Q: What is the arginine on the target helix that faces this nanobody? The target is a GntR family transcriptional regulator from Pseudonocardia.

Target sequence: MARAPLARAAGRSTALVLAELRRAISQGDLAPGEQIRQQLWADRIGVSRPPLREALEILTTEGLVVHGVNQGYFVTRFSRDEMQQLYTMRLLLEQEALTSLRWPDENRLAEFEEQVRGIEEHALAGRPDIAMQGLSDLYIGIYQLCGRHLIVDEIQRLWIKTTAYRSLSFDIMRDPAASGRRLRGILELLREHDLDALRETLLHPTIRGKLGTAVPDVAHHEQGDDGRVVAS

Starting nanobody: EVQLVESGGGLVQPGRSLTLSCAASGFSIRSYIMGWYRQAPGKQRELVAAIMTSYIEYADSVKGRFTISRDNAKNSIYLQMNSLRPEDTALYYCAREWLRYWTSDGSVWGQGTQVTVSS

In silico complex, binder last:
């Protein structure tokens, strides 16, 4: 059972906590492997512990957080090998989506252009969390052109799992205008039906089959052999 | 081997025109955003114009005076600069922009060609 009903419950403290914790993880205020100190975050957000704990359980179900029994809640951390496996899975699924991509018409391209404009606008306005979510939505929307929702749903789940690592890799706030230009370049590839350039652009560098390319550097938290939960 | 070679710079009087050329080798310009940037002494490098297939962007300071174009058969881009002003004086760079968003910027730059506008 998905937790969509709780996420749609307007005015509930749990929804507020979810939004704030997702923002903190995506912006790097909570790094991979970092403990989410419940009292500290409840105080920061201005809520009691029950809605905070409920939000943490939802994030645990989504894979953004790990709960260690009697150890607390931690932002999910992956070892270098686990990150390679995640990117391998993304490579296989995203490549399949692009192989079966149905090219967008001008109306669909106009919708994508509006999304790009929104991303650029929020980045310029100093709202990196909204801009980063917009970027994820744009990429998922492009994969949705394949019309195969089971594949796209799994791609999206893998993107969610790597949220903390993706925000460490993206530099949208340094140069929002250049970022918008690059996204419009992707729309040009869609308009021109340039599948080879789309594969080169959209798929992570490991699609080329080269080991050791572009695995994001993990935070300076300890890398244990089990790679699960790191208690300080 | 990826290279960008600019040419066409020089010394011109205000109000005159110049055409800059950039020849690319080692890749096809068709699949990339190509751009002209400039850097005046003591200033940051800034975008002048960018082009892809149907996408064209100009800096506000050059709109209506400069025109970017490309020739896929010659694998080259051009910058037609009309009504030149002293403030257009700068080192002009040709660039290929990397479209990947989640990785390090892999843009490629030429060595630059100097444009000096003075009487």

A: That is target R181, which meets binder I33, Y37, Y55, E57 and E97. Nearby on the target are R182, G185, L189 and the acidic E188 and E192. Numbering runs sequentially along each chain, with no antibody scheme. The structures and binding effects here, however plausible, are computed rather than measured.

Q: Binder I33, in CDR1, rests against target R181 and G185. In which direction does I to V at position 33 push binding?

A: Downward, by prediction, so I33 stays. The candidate has no reliable pose. Valine is a carbon shorter and may leave a gap over G185, which has no side chain to fill it.

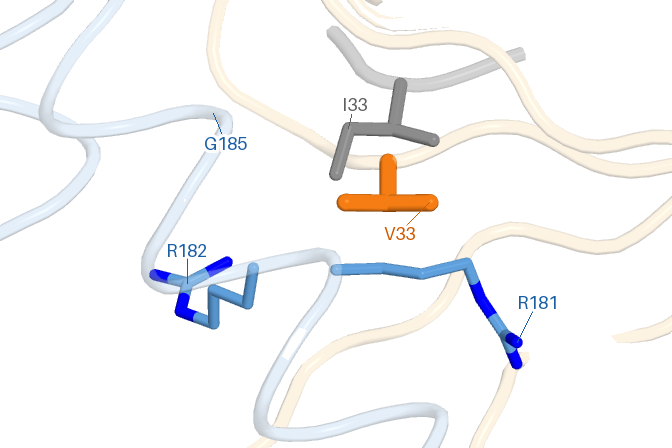
I to V at position 33 beside target R181, R182 and G185, with the old side chain gray, the new one orange and target residues blue. Here and below, any dashes link polar atoms that lie close in one sampled model; the text follows the consensus of the predictions, so the two can differ.

Q: Binder R100, in CDR3, forms a salt bridge with target E200, hydrogen-bonds to its backbone and touches T201. Give me a call on R to K at position 100: keep, cut, or indifferent?

A: Indifferent; predicted binding is about flat, and R100 remains. Lysine retains only the salt bridge, which suggests that positive charge is the useful part.

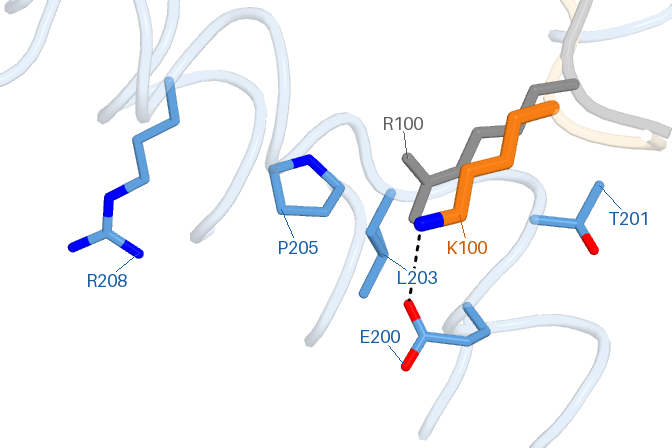
R to K at position 100, near target E200 and T201.

Q: Binder E97, in CDR3, makes a salt bridge to target R181. Is it true that E to T at position 97 would leave binding unaffected?

A: No, computed binding drops sharply, and no dependable pose emerges. Threonine is short and neutral, so it presumably cannot stand in as the arginine's partner.

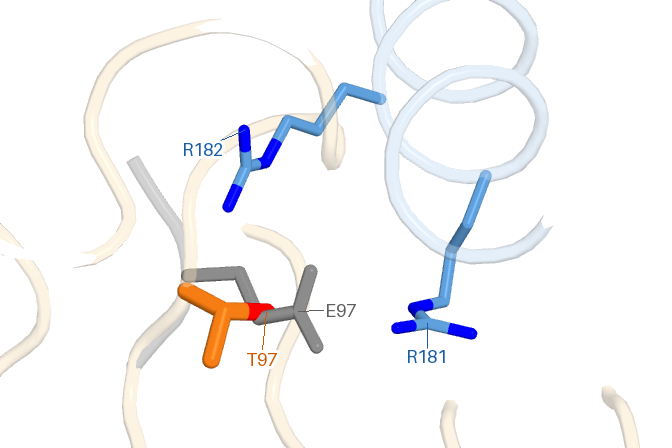
E to T at position 97, laid onto the earlier pose, with target R181 and R182.

Q: Binder E57 also pairs with the charge of target R181, from CDR2. Explain briefly how E to Y at position 57 changes binding.

A: It erodes predicted binding severely, leaving the placement uncertain. Losing the acid, adding a bulky ring, or both could be responsible.

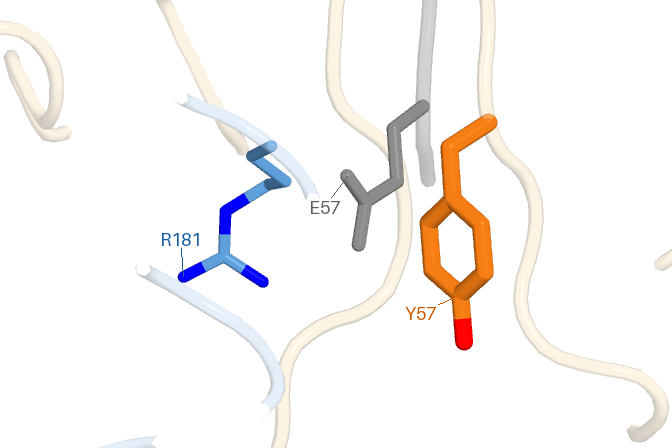
E to Y at position 57, beside target R181.

Q: Binder Y55, in CDR2, lies along target R181, R184 and E188. Characterise the outcome of Y to K at position 55.

A: Greatly impaired binding in the model, with no trustworthy pose. A ring can lie flat against arginine side chains, whereas lysine gives up that surface and probably repels them.

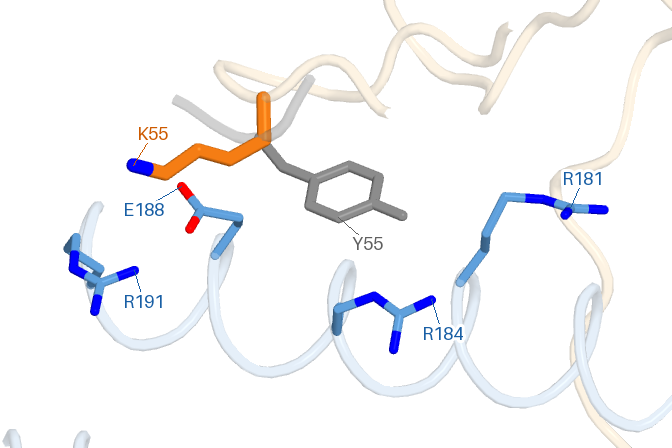
Y to K at position 55, among target R181, R184, E188 and R191.

Q: Binder W98, in CDR3, has a backbone hydrogen bond with target R182. With W to D at position 98, does the candidate bind less well than the best design so far, still the starting one?

A: No, it is predicted to bind better, and D98 is carried forward. The aspartate has no stable target contact, but the pose shifts. Binder L99 takes up a backbone hydrogen bond with R182, while E57 and R100 settle against target R181 and E200. R100 loses its bond to the E200 backbone, and binder W102 leaves target H204 and P205. A negative charge may suit the arginine-rich surroundings, though the contacts do not clearly explain the gain.

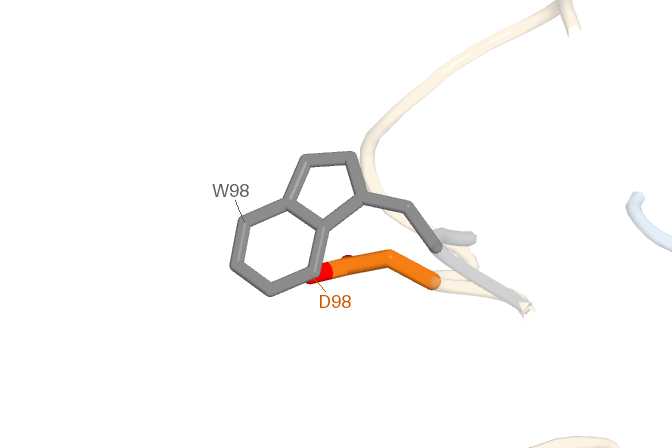
W to D at position 98, with the old binder laid onto the new pose.

Q: Binder T103, in CDR3, now sits against target R174. Which way does T to F at position 103 push binding?

A: Nowhere much; predicted binding stays about level, and T103 is retained. The ring only grazes target D171 and P205. The pose shifts and other binder residues trade contacts, perhaps with gains and losses cancelling.

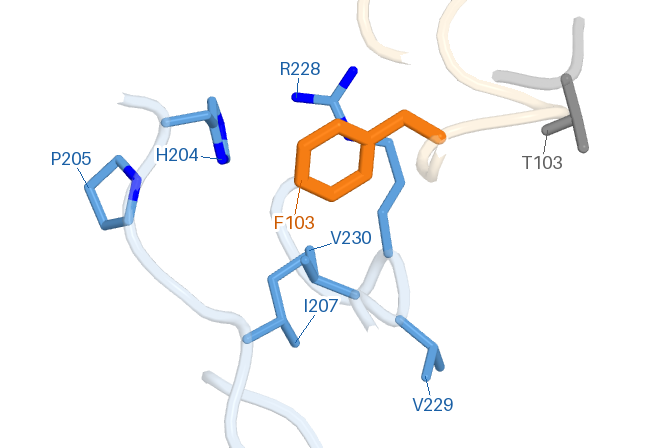
T to F at position 103, with the old binder laid onto the new pose, near target H204, P205 and I207.

Q: Besides its backbone bond, binder L99 in CDR3 nestles against target R182, G185, L189 and T201. Keep, cut, or indifferent on L to D at position 99?

A: Cut; modelled binding worsens greatly. The nanobody takes a different pose, with D99 touching and hydrogen-bonding to target H204. The patch around G185 and L189 probably needs a nonpolar side chain, as burying a charge there would be costly.

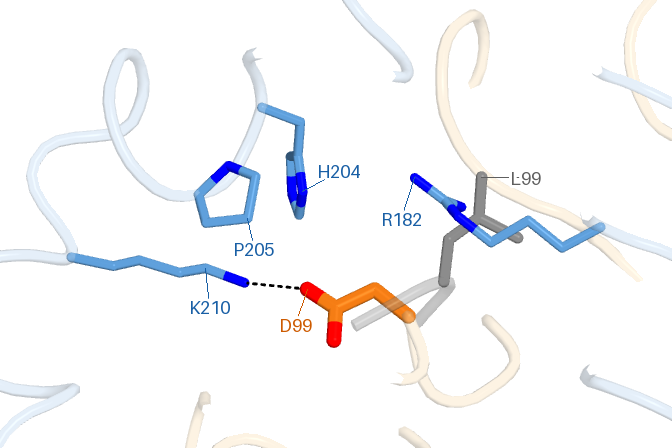
L to D at position 99, with the old binder laid onto the new pose, near target R182, H204 and P205.

Q: In the best design so far, binder R100 keeps its salt bridge to target E200, leans on E200 and H204, and has a backbone hydrogen bond with H204. Would R to Y at position 100 leave binding unaffected?

A: No, expected binding falls steeply, and the pose is unresolved. Since lysine is tolerated and tyrosine is not, a flexible, positive partner for E200 seems to be what matters.

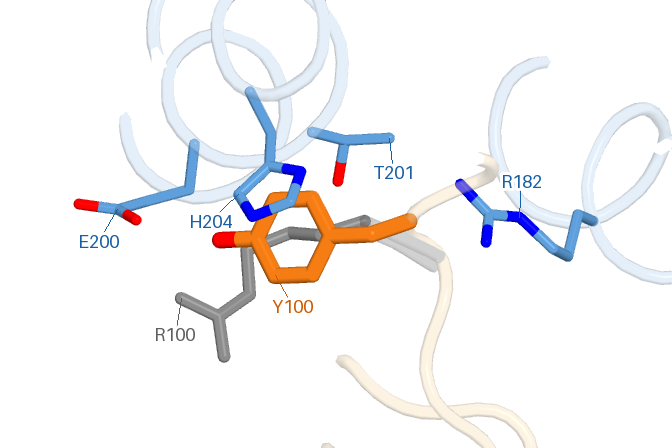
R to Y at position 100, laid onto the earlier pose, near target E200, T201 and H204.

Q: Binder M52, in CDR2, covers target G185, E188 and L189. How does M to F at position 52 change binding?

A: It boosts predicted binding, so F52 joins D98. The ring covers the same residues, and its broad, rigid face plausibly fits better over the glycine. Elsewhere, binder T53 gains a hydrogen bond to target E188. Binder S31 loses its bond to target D194, S54 its backbone bond to E188, and Y55 its contact with R181.

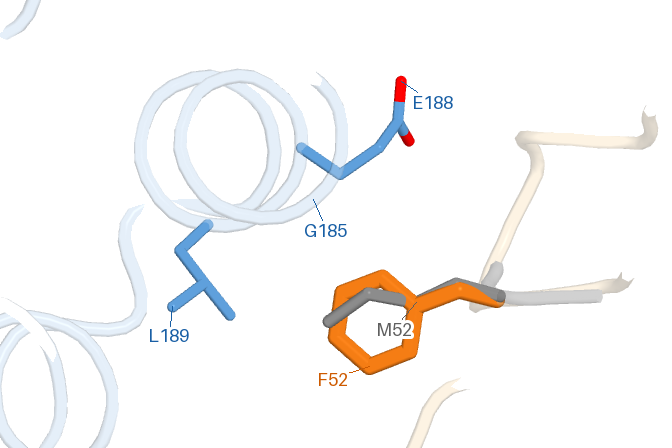
M to F at position 52, with target G185, E188 and L189.

Q: Binder E97 still forms its salt bridge with target R181. How would you characterise E to W at position 97?

A: Heavily impaired binding is the prediction, without a credible pose. A large neutral residue fails as the small one does, pointing to the missing charge.

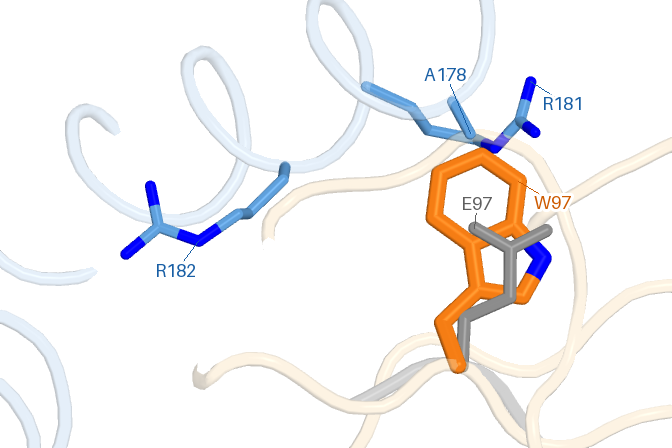
E to W at position 97, laid onto the earlier pose, near target A178, R181 and R182.

Q: Binder F52 lies over target G185, E188 and L189. Does the candidate with F to A at position 52 bind less well than the best design so far?

A: Yes, far less well by prediction, and it cannot be placed with confidence. Alanine likely leaves bare a patch that methionine fills adequately and phenylalanine fills better.

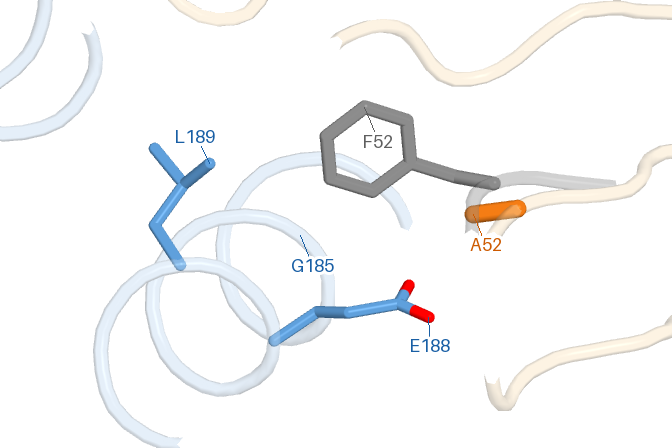
F to A at position 52, with target G185, E188 and L189.

Q: Binder S104, in CDR3, hydrogen-bonds to target D175. In which direction does S to N at position 104 move binding?

A: Far downward in the model. Asparagine loses that bond and merely brushes target S169. As the pose shifts, binder Y101 loses a backbone bond with target R182, and binder W102 leaves target L135. New contacts, such as Y101 against target Y139, apparently do not compensate. The loop may need serine's small hydroxyl here.

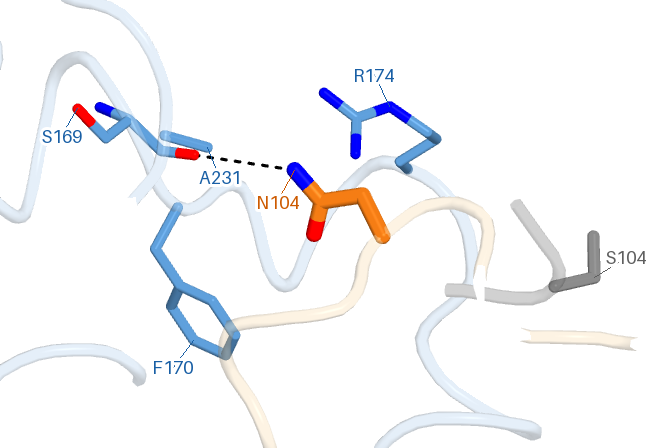
S to N at position 104, with the old binder laid onto the new pose, near target S169, F170 and R174.

Q: With binder E97 paired to target R181, what is your call on E to R at position 97: keep, cut, or indifferent?

A: Cut; computed binding is much worse, with no convincing pose. This replacement would set like charges face to face. Together with threonine and tryptophan, it implies that the position needs an acid.

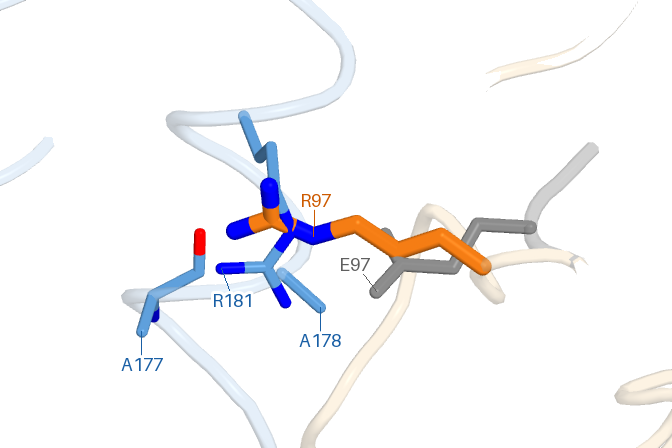
E to R at position 97, laid onto the earlier pose, near target A177, A178 and R181.

Q: Binder T53, in CDR2, hydrogen-bonds to target E188 and touches E192. Is it true that T to R at position 53 would leave binding unaffected?

A: No, predicted binding rises, and R53 is kept. It gives up the E188 bond but stays against E192 and forms salt bridges with target E192 and D194. Binder R30 also pairs with E192, while binder L99 exchanges target L189 for T201. A long, positive side chain probably suits this acidic patch.

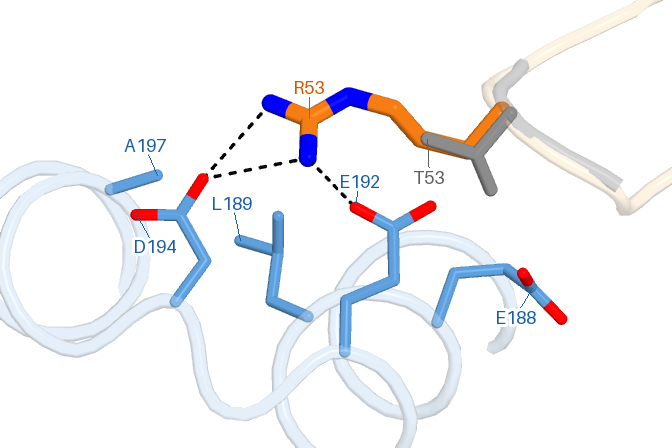
T to R at position 53, near target E188, E192 and D194.

Q: Which design comes out best overall?

A: The one combining M to F at position 52, T to R at position 53 and W to D at position 98. It is predicted to bind far better than the start, with a confidently modelled interface.

Its sequence: EVQLVESGGGLVQPGRSLTLSCAASGFSIRSYIMGWYRQAPGKQRELVAAIFRSYIEYADSVKGRFTISRDNAKNSIYLQMNSLRPEDTALYYCAREDLRYWTSDGSVWGQGTQVTVSS

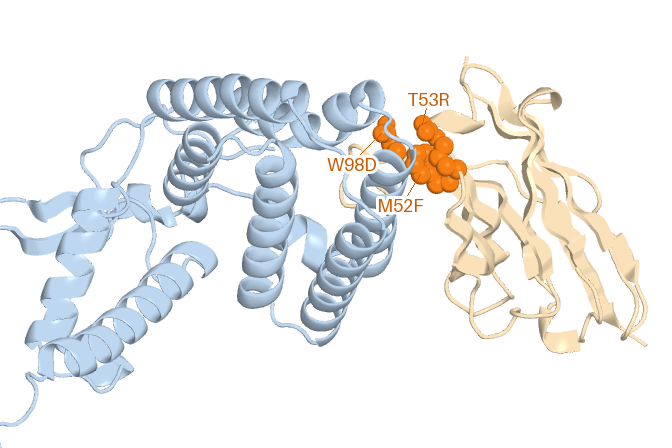
The whole final complex, with the target pale blue, the binder pale orange and side chains that differ from the start as orange spheres.

Q: What does this target want from a binder?

A: The predictions favor matched charges around a nonpolar centre. On the binder, that means glutamates at 57 and 97 beside target R181, arginine at 53 for target E192 and D194, and arginine or lysine at 100 for target E200. Between them, binder I33, F52, Y55 and L99 supply bulky side chains along the helix around target G185. In CDR3, aspartate is favored over tryptophan at 98, and serine over asparagine at 104, while 103 tolerates phenylalanine. Binder W102 ends up among target L135, Y139, L168 and L183, although no replacement tests its contribution.

The predictions argue against removing the acids near target R181 or the positive charge facing E200, shrinking binder positions 33 or 52, and putting lysine at 55 or aspartate at 99.